Antibody substitutions at a helical site on a DUF2384 protein

This site on a DUF2384 domain-containing protein from Xanthomonadaceae poses a mixed chemical problem. Its largely helical surface sets nonpolar side chains beside arginine, lysine and glutamate, so a binder that covers the greasy parts also risks stripping water from charged groups. The binder here is an antibody Fv, numbered sequentially along each chain. All structures are predicted, and the outcomes are computed from them rather than measured.

Target sequence: MSSQFSENNPRLAGPALKAFSEIAQAWSLTTSEQLSILGLAAGGGDVCLDAVAMGERSTQAIQRISYVIGIYRALHTIFPNRLQANAWVRQVNSGALFKGETALAVMCSGGTDGLSSVRQYLEAGGMIDV

Starting design: VH: QVQLQESGPGLVKPSETLSLTCTVSGYLSLLPEWHWVRQAPGKGLEWLGVIDGQGDTQYNTPFTSRLTISVDTSKNQFSLKLSSVTAADTAVYYCARDNIGPFDHWGQGTLVTVSS VL: EIVLTQSPDFQSVTPKEKVTITCRASQSVGNALHWYQQKPDQSPKLLIKHASESVSGIPSRFSGSGSGTDFTLTINSLEAEDAATYYCQQSYSRPFTFGQGTKLEIK

A model of the two together, with the target as the first chain:
């Protein structure tokens, strides 16, 4: 699947954030986890998910959401049970990519590269990682 | 509630381009993907291709040289263009929403006839 | 590409009887196999998703089973309104593919 955002289009921010909100609910993500995944985790309490308020950061957040969507869709192709698919991101994984951590930890701390690596791992069917 | 509606000309001349638009009501997120499927009279269903809300596409192999699918999220629309049509392209064309695998919403379908 | 072969192509059945339609995939599709009903001059309608998962608004007489390569759609007590063509569809890999269809008629 080729679900990459290739165009800076601020009109995509609303639909992208809606998709992310649906996934965040399915994965039971905390606000801190959501902000970390989107690259919006700041040291202050004034972080806003409103696409209009994000400005230039909305382009980067939309790109990260594209990877998250790919991860979510791949999980629901691989795992037959929806609860199992949604739980996978919090499962400890001993594979080389995860090294005993969760996919969620990689997604929160690894930036765009972390998201891309998790997506690639899943699209290869959970085979050898990088 | 999501609803899809196909629109476009019902008659296209051979060698010309078939052009259809699917209008999506209730389009709220980039998570679903959007497909075109067709059905020749008296025949089965044939998958043509898919586009996501970001414009990334994938086409069924026989159509890769002739098919273009595009999306305009500001209008809640995605479109199909099939070039160099022949009588074999006469079919009912459906747009459909992919809810992580199954097509859970379909347009009503529009018959396109390729004839001189 | 993954070929889906349905059986039978056509079946004439008596109301209240149990009907079974099979779909066989040329390679494993896991549970990424879905069933649709199409009545004349209508769009397909999703009946069963992910091999066996029920769909809201679909009568409970419709059920699905199977995984991997062999799948079955069952109608436990056929109603006259169930006269239609039934398709399986896999979403395991692109291109997505459909079975050739099974037409059910009511005696």

At the start, heavy-chain Ser29, Leu30 and Leu31 in CDR-H1 lie against the target helices, while heavy-chain Glu33 and Asp98 form salt bridges with target Arg73. The light chain reaches the loop at target Pro80. Each trial modifies the running best, initially this design.

1. The predicted effect of heavy-chain L30I is reduced target engagement relative to the running best. Heavy-chain Leu30 rests against target Pro15 and Ala16 and shares a backbone hydrogen bond with that proline. The variant has no reliable binding position. Isoleucine has the same size as leucine but branches closer to the backbone, which may disturb this close fit. Leucine stays.

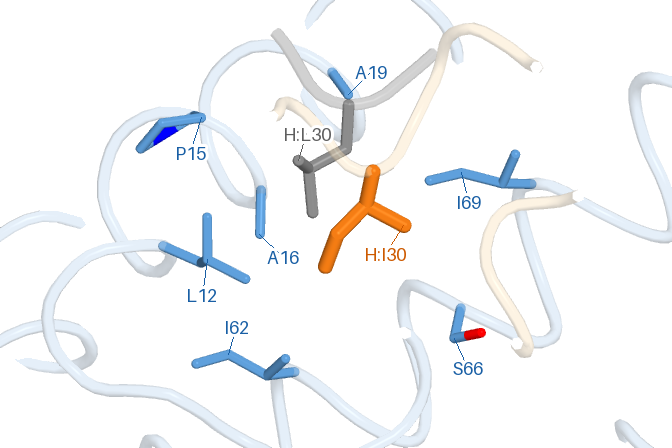
Heavy-chain L30I near target Pro15, Ala16 and Ala19, with the old side chain gray, the new one orange and target residues blue. Throughout, dashed lines are the polar contacts of just the one model drawn; some don't hold up in repeat predictions, and the text doesn't count them.

2. The heavy-chain E33F+Q54D+I100L mutant looks like a step backward in the prediction. On the heavy chain, Glu33 pairs with target Arg73, Gln54 in CDR-H2 hydrogen-bonds to target Ser66, and Ile100 in CDR-H3 lies against target Tyr72, Arg73 and His76. The new contacts are uncertain. Losing a salt bridge is a plausible cost, but the three substitutions cannot be judged separately, and none is kept.

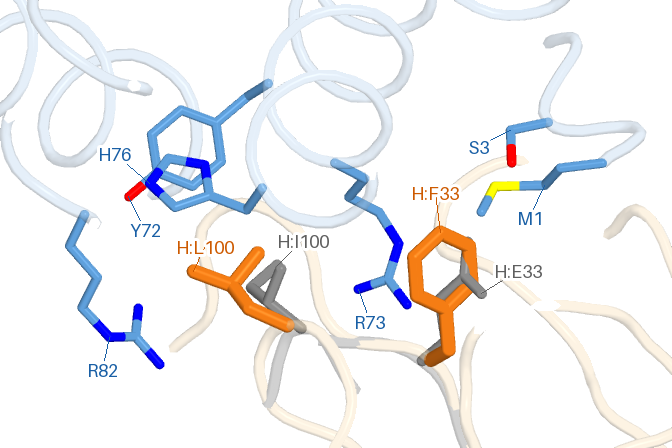
Heavy-chain E33F+I100L near target Tyr72, Arg73 and His76, with the variant overlaid on the earlier pose.

3. The heavy-chain S29I variant is expected to bind less tightly than the running best. Heavy-chain Ser29 fits against target Lys18 and Ala19 and hydrogen-bonds to target Glu22. Isoleucine removes the hydroxyl and adds bulk. Either could matter, although the variant cannot be placed well enough to tell. Serine is retained.

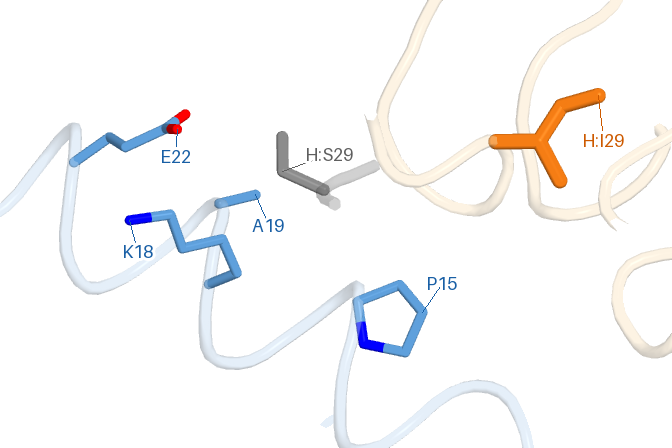
Heavy-chain S29I overlaid on the earlier pose, beside target Lys18, Ala19 and Glu22.

4. For heavy-chain L30R+G53T with light-chain Y92L, computed engagement is reduced. Heavy-chain Leu30 sits on target Pro15 and Ala16, whereas heavy-chain Gly53 has no steady partner and light-chain Tyr92 only grazes target Thr77. No dependable arrangement emerges afterward. A charged arginine probably suits the leucine's nonpolar surroundings poorly, but the other substitutions may contribute. All are dropped.

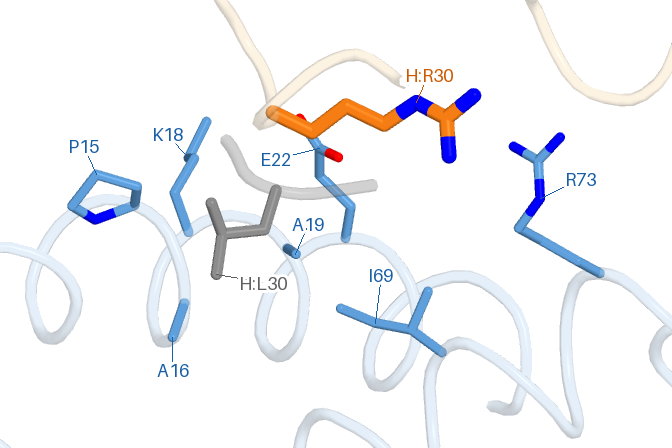
Heavy-chain L30R overlaid on the earlier pose, near target Pro15, Ala16 and Ala19.

5. Heavy-chain L31A looks like a setback in the model. The leucine nestles among target Ala19, Ile23, Ile69 and Tyr72, and its backbone hydrogen-bonds to target Arg73. The variant's placement is uncertain, but alanine's lone methyl group is probably too short to fill this hydrophobic patch. The starting design remains the running best.

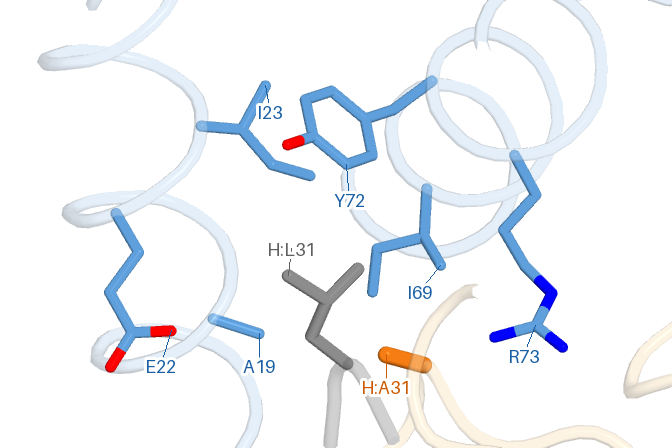
Heavy-chain L31A among target Ala19, Ile23, Ile69, Tyr72 and Arg73.

6. The variant combining heavy-chain L28V with light-chain Y92N+R94K is predicted to bind more tightly than the running best. Before and after, heavy-chain position 28 only brushes target Pro15 and Lys18, as light-chain position 92 does target Thr77. In CDR-L3, light-chain Arg94 lies near the equally positive target Arg73, while the lysine has no steady contact, so repulsion may ease. However, heavy-chain Leu31 loses its packing with target Ile69, and heavy-chain Gln54 with target Ser66. The contacts do not clearly explain the gain, and no single substitution can take credit. All three carry forward.

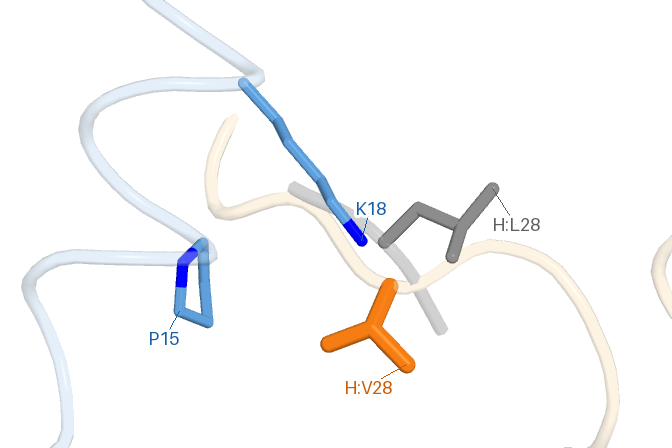
Heavy-chain L28V beside target Pro15 and Lys18.

7. With heavy-chain P32Y+E33D and light-chain E53D, predicted engagement falls far below the running best. Beforehand, heavy-chain Glu33 bridges to target Arg73, which heavy-chain Pro32 skims, and light-chain Glu53 in CDR-L2 bridges to target Arg82. The variant's contacts are unresolved. Aspartate keeps the charge but may lack the reach, while replacing proline could reshape CDR-H1. These possibilities cannot be separated, and the set is discarded.

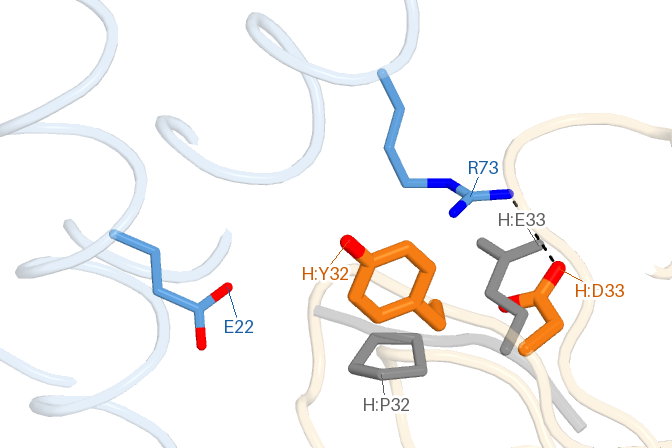
Heavy-chain P32Y+E33D near target Glu22 and Arg73.

8. Heavy-chain S29F with light-chain E53Q+N92Y looks like a large step backward in the prediction. A bulky ring replaces the serine against target Lys18, and glutamine removes the charge that pairs with target Arg82. Light-chain position 92, in faint contact with target Thr77, reverts to tyrosine. Crowding and a lost salt bridge are both plausible causes, but there is no trustworthy structure to distinguish them. None is kept.

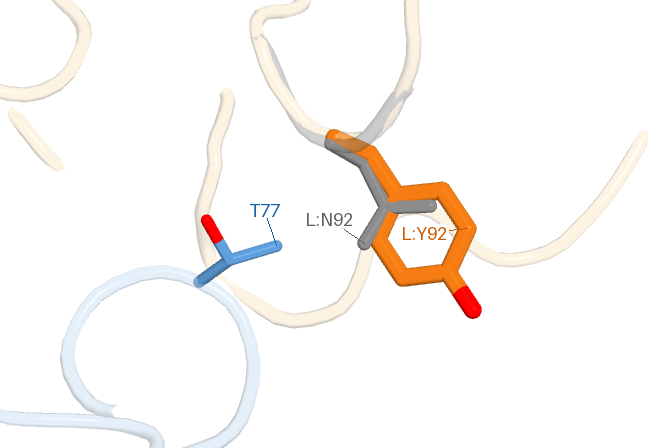
Light-chain N92Y overlaid on the earlier pose, beside target Thr77.

9. The heavy-chain G53F variant is expected to bind more tightly than the running best. Glycine at this CDR-H2 position makes no consistent contact, whereas phenylalanine reaches target Phe5, Ser66 and Ile69. The ring probably helps by burying a largely nonpolar surface that glycine cannot cover. This substitution carries forward.

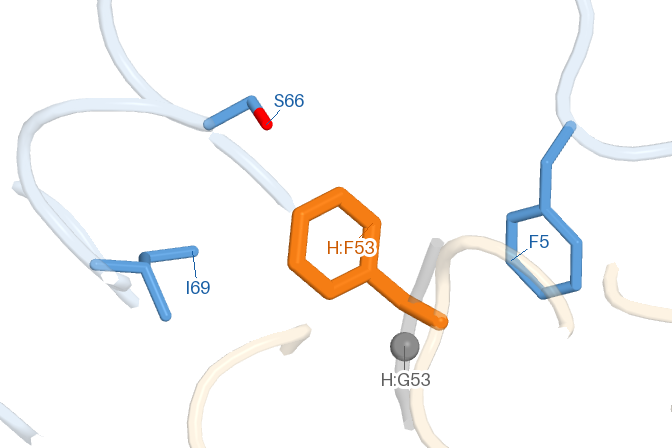
Heavy-chain G53F with target Phe5, Ser66 and Ile69.

10. The computed effect of heavy-chain S29V is sharply reduced engagement. Serine rests against target Lys18 in the running best, and with valine the antibody cannot be positioned reliably. Taken with the isoleucine result, this suggests that the position needs a small, polar side chain and tolerates greasy, branched ones poorly. Serine stays.

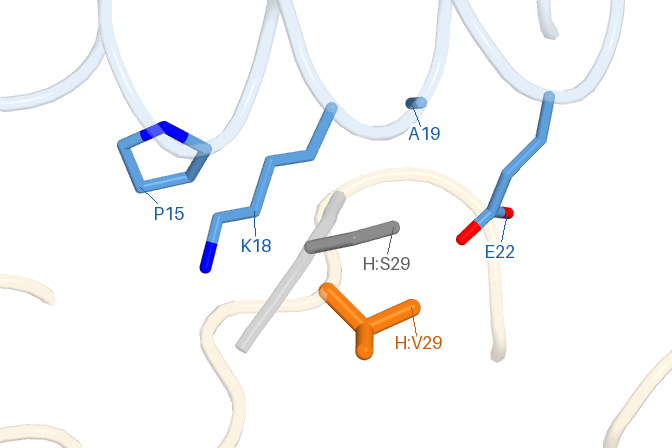
Heavy-chain S29V overlaid on the earlier pose, near target Lys18, Ala19 and Glu22.

11. The light-chain E53R mutant looks like a step backward in the model. Glutamate's salt bridge to target Arg82 disappears, and the new arginine merely grazes target Pro80. Heavy-chain Leu31 regains contact with target Ile69, but this apparently does not make up for the lost charge pair. Glutamate is retained.

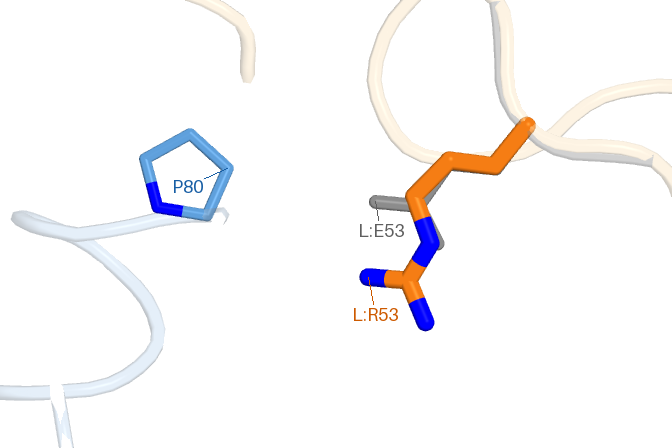
Light-chain E53R near target Pro80, with the earlier binder overlaid on the new pose.

12. The heavy-chain L30V variant is predicted to bind much less tightly than the running best. Valine still touches target Pro15 but lacks leucine's backbone hydrogen bond to it and the contact with target Ala16. The antibody shifts: heavy-chain Leu31 gains target Ile69, while heavy-chain Ser29 leaves target Lys18 and light-chain Glu53 loses its bridge to target Arg82. Leucine's reach and shape seem to help seat the wider interface, and it stays.

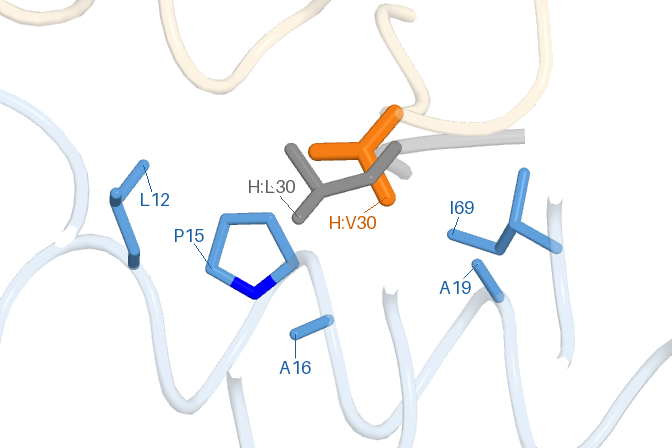
Heavy-chain L30V near target Leu12, Pro15, Ala16 and Ile69.

13. With heavy-chain G101D, predicted engagement is greatly improved relative to the running best. This CDR-H3 glycine has no stable partner, whereas aspartate forms a salt bridge with target Arg82. Heavy-chain Val28 also settles against target Pro15, and heavy-chain Leu31 against target Ile69. The new charge pair probably anchors CDR-H3 and may help CDR-H1 sit more snugly. The substitution carries forward.

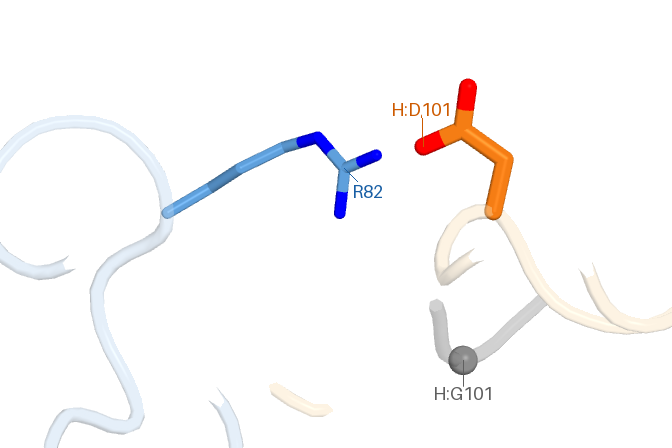
Heavy-chain G101D beside target Arg82, with the earlier binder overlaid on the new pose.

14. Heavy-chain Y27R looks like a major setback in the prediction. This CDR-H1 tyrosine lies against target Lys18 and Glu22 and hydrogen-bonds to the latter. Arginine could in principle pair with that glutamate, but no convincing bound arrangement appears. Losing the ring and bringing positive charge near target Lys18 may both be costly. Tyrosine is retained.

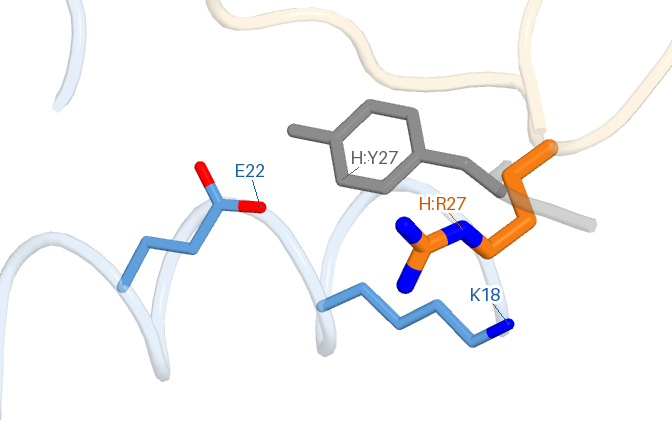
Heavy-chain Y27R with target Lys18 and Glu22.

The overall best is the design from trial 13, which combines heavy-chain L28V+G53F+G101D with light-chain Y92N+R94K. It is predicted to bind far better than the start, and its interface is modelled with confidence.

Final design: VH: QVQLQESGPGLVKPSETLSLTCTVSGYVSLLPEWHWVRQAPGKGLEWLGVIDFQGDTQYNTPFTSRLTISVDTSKNQFSLKLSSVTAADTAVYYCARDNIDPFDHWGQGTLVTVSS VL: EIVLTQSPDFQSVTPKEKVTITCRASQSVGNALHWYQQKPDQSPKLLIKHASESVSGIPSRFSGSGSGTDFTLTINSLEAEDAATYYCQQSNSKPFTFGQGTKLEIK

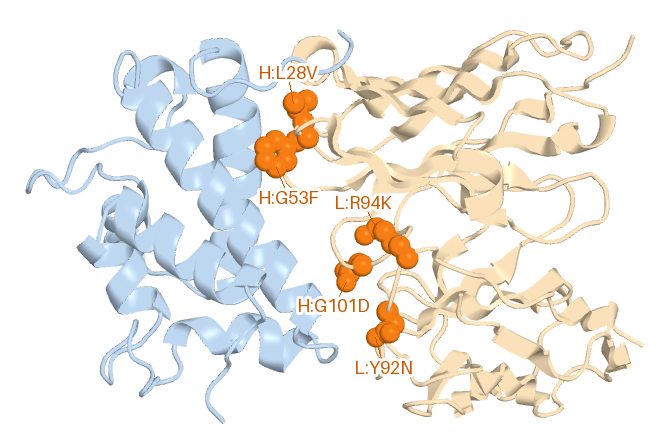
The final complex, with the target pale blue, the binder pale orange and side chains that differ from the start shown as orange spheres.

For this target, the predictions favor a closely fitted hydrophobic core. On the heavy chain, that means Leu30 against target Pro15 and Ala16, Leu31 in the patch around target Ile23 and Tyr72, and Phe53 over target Phe5 and Ile69. Alongside them, the aromatic heavy-chain Tyr27 and small heavy-chain Ser29 both hydrogen-bond to target Glu22. Heavy-chain Ile100 covers target Tyr72 and His76, though it is never varied alone.

The predictions also favor acidic partners for the target's arginines: heavy-chain Asp101 for target Arg82 and, on evidence from combined substitutions only, heavy-chain Glu33 for target Arg73. Glutamate is preferred at light-chain position 53, although its salt bridge is not among the final contacts. The changes to avoid are larger nonpolar residues at heavy-chain Ser29, branching near the backbone at heavy-chain Leu30, shortening heavy-chain Leu31 to alanine, and arginine in place of heavy-chain Tyr27 or light-chain Glu53.